# Side-chain preferences of a minibinder designed against thymidine kinase

Target, thymidine kinase: MTKNNLINPGVLEVICGPMFSGKTFELIHRVEKLKYLEGSKYLFFKPARDTRTKKVKTRFNGIEAGCISVKKADEILDNIDGCDLIAIDETQFFQKNIVEVIEKLLKSDINVIVAGLDLDYRGEPFGVMSNLLAMADHVEKLFATCFHPRCNRKATRTQRLINNKPAHYNDPIFIVEGSGKEIYEARCIRHHIVPGKY

Starting binder, 87 residues: MSIYEQMREFAEDNKENADEEEAQRLRRALRRALASARDDSLRRILEQFLYFVDSYIFFLGNDGYFIGSDEFRAYFEFFLRLIQRRQ

Predicted complex (target, then binder):
Amino acid sequence: MTKNNLINPGVLEVICGPMFSGKTFELIHRVEKLKYLEGSKYLFFKPARDTRTKKVKTRFNGIEAGCISVKKADEILDNIDGCDLIAIDETQFFQKNIVEVIEKLLKSDINVIVAGLDLDYRGEPFGVMSNLLAMADHVEKLFATCFHPRCNRKATRTQRLINNKPAHYNDPIFIVEGSGKEIYEARCIRHHIVPGKY
Amino acid sequence: MSIYEQMREFAEDNKENADEEEAQRLRRALRRALASARDDSLRRILEQFLYFVDSYIFFLGNDGYFIGSDEFRAYFEFFLRLIQRRQ
């Protein structure tokens, strides 16, 4: 698929699914195969986010150095001369103008692969991902394993827990550091719980 | 040492530093555990974690690609919780 797009460029692929479904690994595996094609040029981007994440200076940090963090989607356009493929991770966190940026890339005969959460933890479409899914020439919906005991279903939802209880629909999107313990897991539709949603 | 304990040890040892040889050992242990697993739920978990470890090894061997250390840590922690609940 990705190799054939180098022949007929301007193709948008979307990789989506819940947390723990392997979206980032799939994104990188698709792009990595291009290393074996002479003259192929690709760039990785992700949105810049200052969260509660811990930075470490290890070989893991060296792995991170191959991705360009951008604050605004327009920055993707700054250094794309000669690129055959643009890969974007964590795409759900971009503002809506990422759609226009992607269209410009496609019209310039640049292939685009995006990875992102299709649904937020409430089970609602996550930001721009619904637009990108409508635009995509190819979509792959990944899944995880449902966390519920003895459940064999594919997990298609991200379950948010605050202090080990399902997050309420109206709970704040951001938890102030020290105000509660927030964890995530993957669940199927039957075991995904969002108190207050209906 | 159970596969759960091997996965847990790997996650702790590689939380902040990567060790390809340890990842290779875990990959072999996961393949053996998968080959003998009879429970479909356990098989699915082992398959997903094996995919993660394969990807981890692949990234360690390739300059210019990256995935955030926080992302690797989140996958480790989730899969450990998932395995533990099925013991």
């Amino acid at each position: 698929m990705t190799k054939n797009n180098l022949i007929n460029p301007g193709v948008l692929e979307v990789i989506c699914g819940p947390m723990f479904s392997g979206k980032t690994f799939e994104l990188i595996h698709r792009v990595e195969k291009l290393k074996y094609l002479e003259g192929s040029k690709y760039l990785f981007f992700k949105p810049a986010r200052d969260t509660r994440t811990k930075k470490v200076k290890t070989r893991f940090n060296g792995i991170e150095a191959g991705c360009i963090s951008v604050k605004k989607a327009d920055e993707i356009l700054d250094n794309i001369d000669g690129c055959d493929l643009i890969a974007i991770d964590e795409t759900q966190f971009f503002q809506k103008n990422i759609v226009e940026v992607i269209e410009k890339l496609l019209k310039s005969d640049i292939n685009v692969i995006v990875a992102g959460l299709d649904l937020d933890y409430r089970g609602e479409p996550f930001g721009v991902m619904s637009n990108l899914l409508a635009m995509a020439d190819h979509v792959e919906k990944l899944f995880a394993t449902c966390f519920h005991p003895r459940c064999n279903r594919k997990a298609t939802r991200t379950q948010r827990l605050i202090n080990n209880k399902p997050a309420h629909y109206n709970d704040p999107i951001f938890i102030v550091e020290g105000s509660g313990k927030e964890i995530y897991e993957a669940r199927c539709i039957r075991h995904h719980i969002v108190p207050g949603k209906y | 040492m159970s596969i759960y304990e091997q996965m847990r040890e790997f996650a702790e040892d590689n939380k902040e530093n990567a060790d390809e040889e340890e990842a290779q050992r875990l990959r072999r242990a996961l393949r053996r555990a998968l080959a003998s697993a009879r429970d479909d739920s356990l098989r699915r978990i082992l398959e997903q974690f094996l995919y993660f470890v394969d990807s981890y090894i692949f990234f360690l061997g390739n300059d210019g690609y990256f995935i955030g250390s926080d992302e690797f840590r989140a996958y480790f922690e989730f899969f450990l919780r998932l395995i533990q609940r099925r013991q």

The site centred on target F25, with I28, H29 and E32 on one side and F20, T145 and F147 on the other. The binder covered it with helices 3 and 4 and their connecting loop. All structures and binding outcomes described here were predictions, with no experimental measurement behind them. Mutated residues always belong to the binder.

## 1. Y51A+Y65M+F66L+F78Y

Binder Y51 hydrogen-bonded to target E26 and H29, Y65 lay against target I28 and F44, F66 grazed target I28, and F78 rested on target F20 and F147. Once these mutations were introduced, the predicted interaction strengthened, and all were carried forward.

The pose shifted. Binder L66 reached target I63, and Y78 hydrogen-bonded to the target's T145 backbone, while A51 and M65 lacked lasting contacts. The added hydroxyl may have helped, but no mutation was isolated.

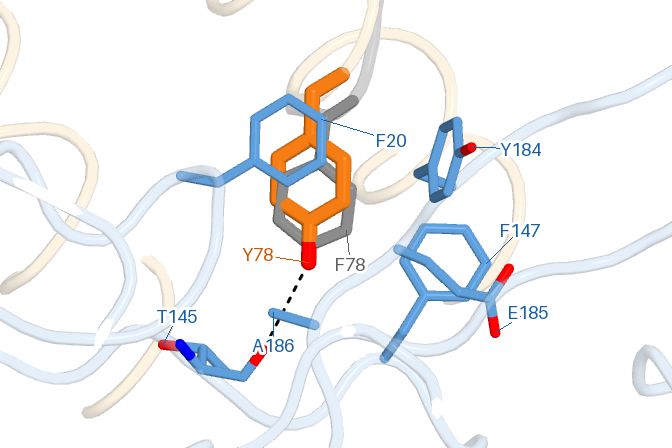
F78Y near target F20, T145 and F147, with the old side chain gray, the new one orange and target residues blue. Only one of the repeated predictions is pictured each time, with dashes for its possible hydrogen bonds; the text follows the consensus of the predictions, so the two can differ.

## 2. R44G+F58R+Y75A+R81Y

Binder R44 touched target T145 and N152, and F58 met target H29 and E32. Y75 hydrogen-bonded to the target backbone from F20 to G22, and R81 formed a salt bridge with target E185. As a variant of the best design so far, this was a far weaker predicted binder.

No reliable pose emerged. Removing the ring and hydroxyl of Y75 was one plausible cause.

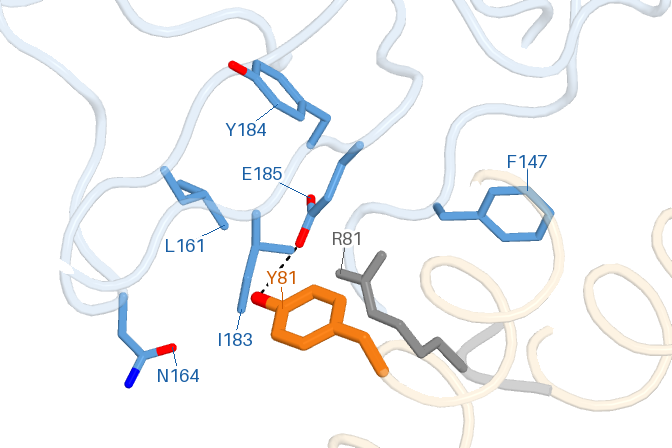
R81Y near target F147, Y184 and E185.

## 3. D40L+S69Y

Binder D40 rested on target N152, and S69 brushed target R59. With D40L+S69Y installed, the binder proved roughly equivalent in the prediction, and neither was kept.

The pose moved, and neither new side chain held a contact, suggesting that hydrophobic bulk offered little here.

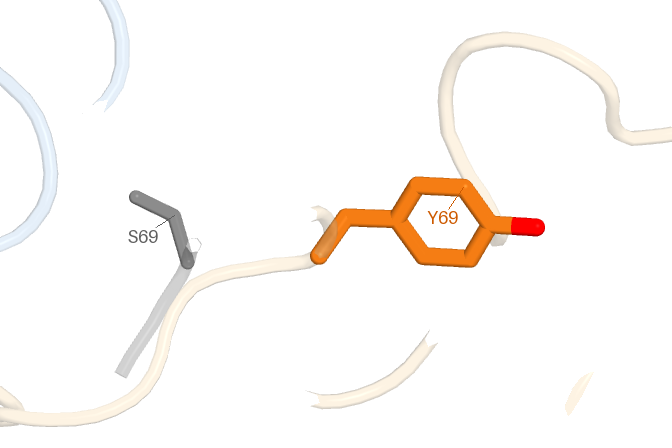
S69Y, with the old binder laid onto the new pose and no target residue close enough to draw.

## 4. S41T+F52Y+I67L+R85V

Binder S41 touched target R150, F52 met target F25, and R85 lay along target F147 and P149, while I67 had no stable partner. Bearing these mutations, the binder was predicted to bind less strongly.

Binder T41 moved to target N152 and Y52 stayed on target F25, but L67 and V85 made no lasting contact. Valine may have been too short to replace arginine's long aliphatic stem.

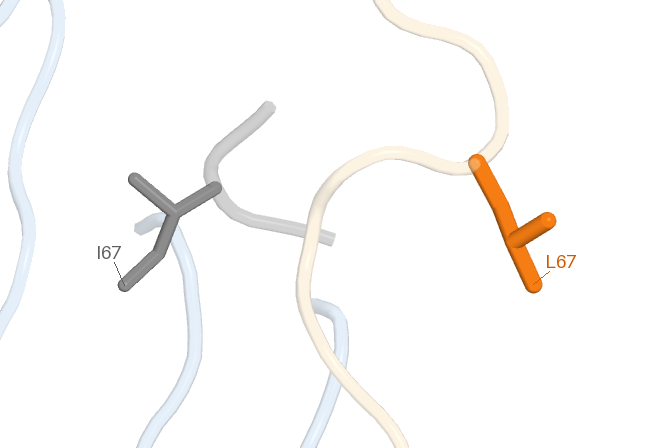
I67L, with the old binder overlaid on the new pose and no target residue within drawing distance.

## 5. F52Y+G68A+R81A+R85Q

Binder F52 touched target F25, G68 had no stable partner, R81 paired with target E185, and R85 met target F147 and P149. When these mutations were introduced, predicted binding held about steady, and they were set aside.

In a shifted pose, binder Y52 and Q85 hydrogen-bonded to the target backbone at S21 and F147, respectively. These bonds may have offset the lost salt bridge.

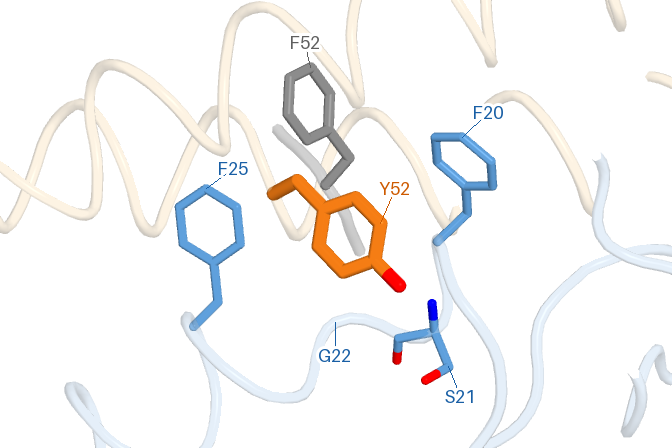
F52Y near target S21, G22 and F25.

## 6. R44K+G64V

Binder R44 touched target T145 and hydrogen-bonded to the target's N152 backbone, whereas G64 had no persistent contact. R44K+G64V left the binder about equally good in the model and was not retained.

Binder K44 lost those contacts, while V64 reached target E32. Either the changes balanced or neither mattered much.

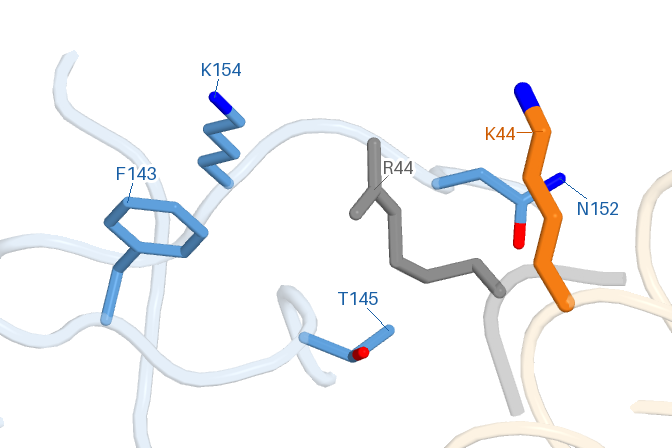
R44K near target T145, N152 and K154.

## 7. Q48I+F72Y

Binder Q48 hydrogen-bonded to target F20 and T145, and F72 rested on target F25. Once Q48I+F72Y was introduced, the computed interaction strengthened, giving a new best design so far.

Binder I48 fitted against target S21, F25 and A144, and Y72 stayed on target F25. As the pose shifted, binder R44 gained hydrogen bonds to the target backbone at S21 and F143. Nonpolar packing and this repositioning probably outweighed glutamine's lost bonds, although Y72 may have contributed.

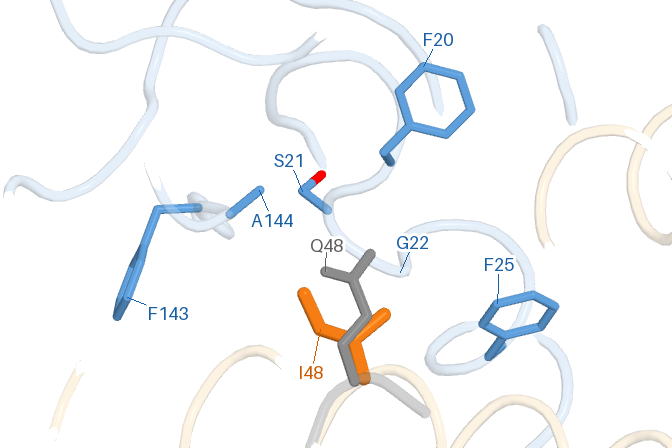
Q48I near target S21, F25 and A144, with the old binder laid onto the new pose.

## 8. S55F+Y72W

Binder S55 touched target I28, and Y72 touched target F25. As a variant of the best design so far, S55F+Y72W was a much weaker modelled binder.

Both new rings contacted target F25, while binder I48 lost its contact with it. Two enlarged side chains may have crowded the same target helix.

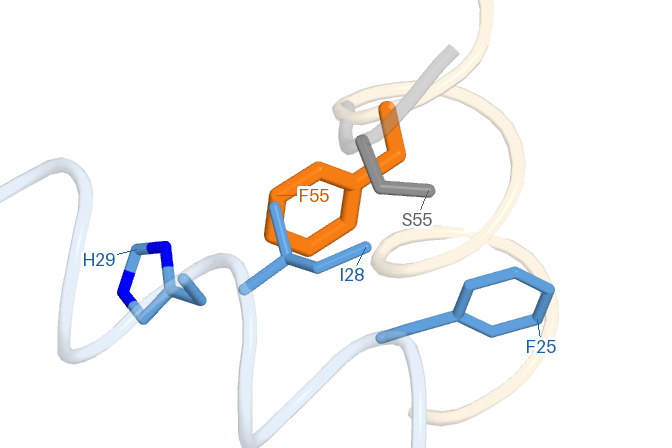
S55F near target F25, I28 and H29.

## 9. F58K+R85I

Binder F58 lay against target I28, E32 and K35, and R85 against target F147. With F58K+R85I installed, the binder proved superior in the prediction, and both were carried forward.

Binder K58 met target E32, and I85 covered target F147 and P149. Lysine plausibly suited its acidic neighbour, and isoleucine its nonpolar patch, but their effects were not separated.

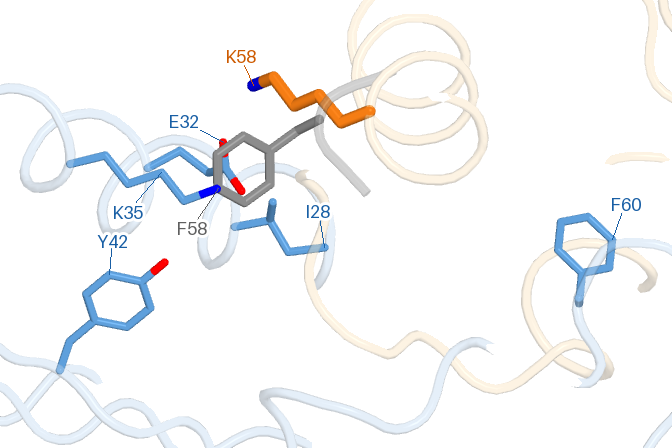
F58K near target I28, E32 and K35.

## 10. R44E+A51E+E71D+A74L

Binder R44 hydrogen-bonded to target S21 and F143, A51 touched target F25, and A74 grazed target F20. E71 hydrogen-bonded to target T24, near the target's acidic D89 and E90. Bearing these mutations, the binder was expected to bind far less strongly.

It could not be placed with confidence. Glutamate cannot replace arginine as a donor to backbone carbonyls, and the added negative charge may also have been unfavorable.

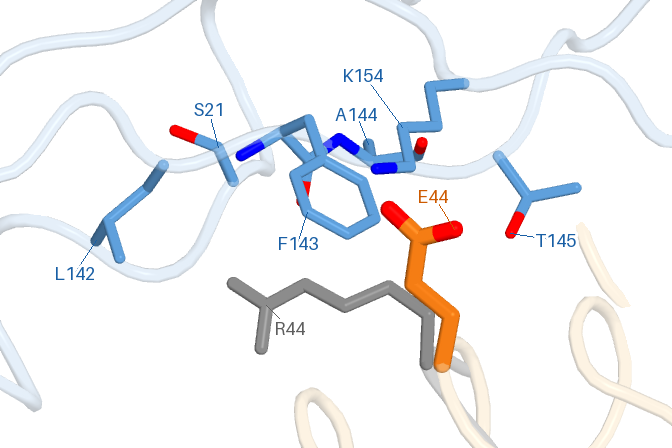
R44E near target S21, F143 and A144, with the variant laid onto the earlier design's pose.

## 11. F52V+M65L

Binder F52 rested on target F25, and M65 only skimmed target A65. Introducing F52V+M65L gave tighter predicted binding, and this became the best design so far.

Binder V52 retained target F25, while L65 lay against target I63 and formed a backbone-to-backbone hydrogen bond with target G66. Binder I67 and E71 also reached target F25, suggesting that the smaller valine, a better seated loop, or both allowed a closer fit.

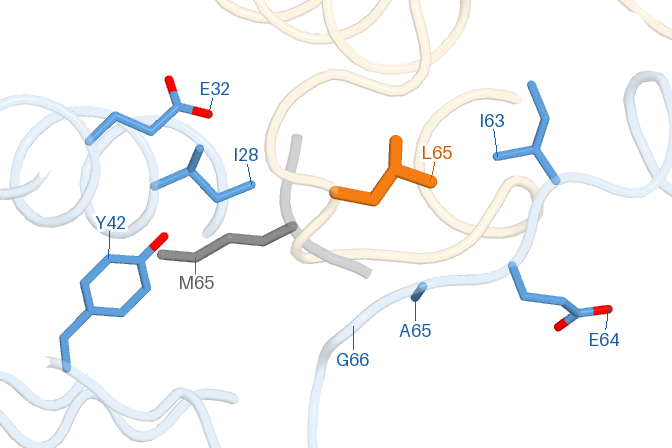
M65L near target I63, A65 and G66.

## 12. L60M+Y72W

Binder L60 brushed target I63, and Y72 rested on target F25. L60M+Y72W left the binder far weaker in the model.

The pose shifted, and neither new residue kept a stable contact. Since variant 8 shared Y72W, an oversized indole was the likeliest cause, although it was never tested alone.

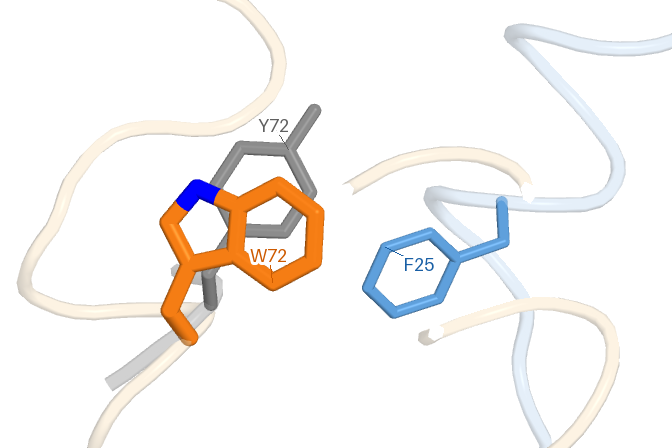
Y72W beside target F25.

## 13. I48N+I85R

Binder I48 touched target S21 and A144, and I85 touched target F147 and P149. Once I48N+I85R was introduced, the predicted interaction weakened sharply.

Binder R85 kept both contacts. N48 hydrogen-bonded to the target's F143 backbone, but the pose moved and binder R44 lost its bonds to target S21 and F143. The polar residue at position 48 may have disrupted that arrangement.

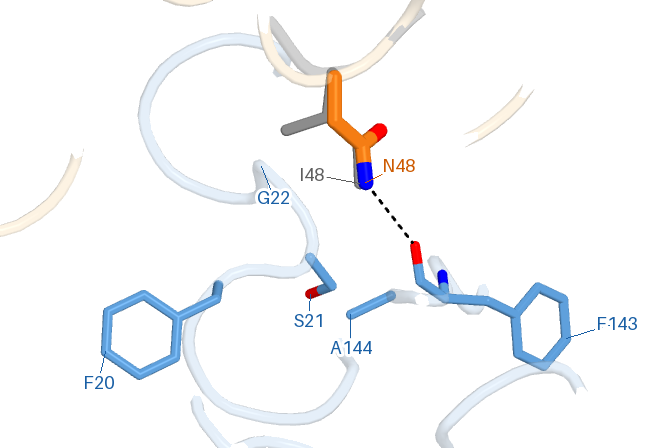
I48N near target S21, F143 and A144.

## 14. E16K+L65F+G68D+Y78H

Binder E16 and G68 grazed target F60 and A65, respectively. L65 engaged target I63 and G66, and Y78 met target F20, F147 and E185. As a variant of the best design so far, this was predicted to be about equally effective and was not adopted.

Binder H78 retained target F20 and F147, suggesting that another ring could serve there. The other new residues made little contact, and the contacts did not explain why losing L65 was tolerated.

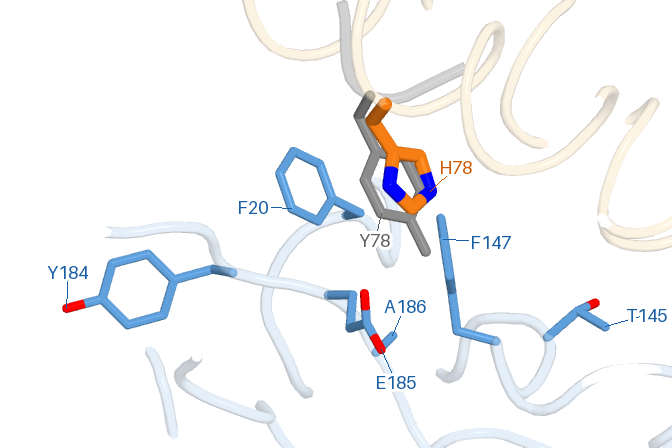
Y78H near target F20, F147 and E185.

## 15. S55L+L65M

Binder S55 touched target F25, and L65 engaged target I63 and G66. With S55L+L65M installed, the binder proved inferior in the prediction.

In a shifted pose, binder L55 reached target F25, I28 and H29, while M65 lost the leucine's contacts. Because variant 14 tolerated a similar loss, bulk at position 55 seemed the likelier cause, consistent with variant 8.

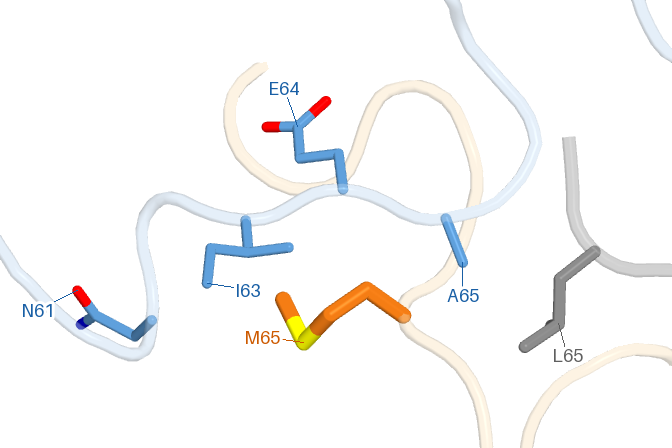
L65M near target I63, E64 and A65, with the old binder laid onto the new pose.

## 16. A51I+L66V+D70Y+Y75D

Binder A51 grazed target F25, L66 sat among target I28, V31, Y42 and F44, and D70 had no stable partner. Y75 lay against target F20, G22 and F25. Bearing these mutations, the binder was predicted to bind much less strongly.

No dependable pose was found. As in variant 2, losing Y75 was a probable cause, perhaps compounded by shortening L66 in its hydrophobic patch.

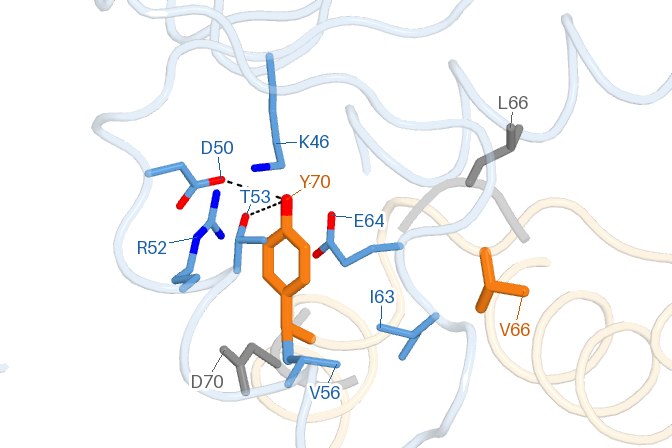
L66V+D70Y near target T53, V56 and I63.

## The final design and what the predictions favored

Variant 11 was the best overall, combining Q48I+Y51A+F52V+F58K+Y65L+F66L+F72Y+F78Y+R85I. It was predicted to bind far better than the starting design, with a confidently modelled interface.

Final binder: MSIYEQMREFAEDNKENADEEEAQRLRRALRRALASARDDSLRRILEIFLAVVDSYIKFLGNDGLLIGSDEYRAYFEYFLRLIQIRQ

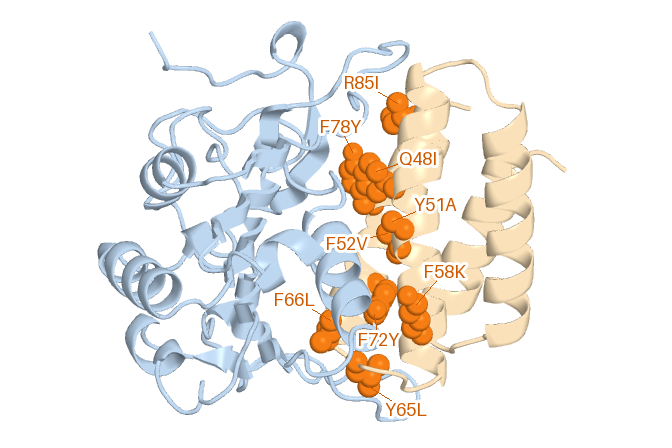
The final complex, with the target pale blue, the binder pale orange and side chains that differ from the start as orange spheres.

Because mutations came in groups, preferences at single positions remained inferences. At the centre, the predictions favored binder Y75, whose ring covered target F20 and F25 while its hydroxyl bonded to the target's G22 backbone. Around target F25, they favored compact binder residues (A51, V52 and S55) and a ring no larger than tyrosine at position 72.

On one flank, they favored nonpolar binder I48 against target A144, with binder R44 donating hydrogen bonds to the target backbone. Nearby, an aromatic residue at binder position 78 and isoleucine at 85 suited target F147. On the other flank, they favored binder leucines at 65 and 66 against hydrophobic target residues, and binder K58 in a salt bridge with target E32.

The changes to avoid, on these predictions, were removing binder Y75, enlarging position 55, placing tryptophan at 72 or asparagine at 48, and replacing R44 with glycine or glutamate.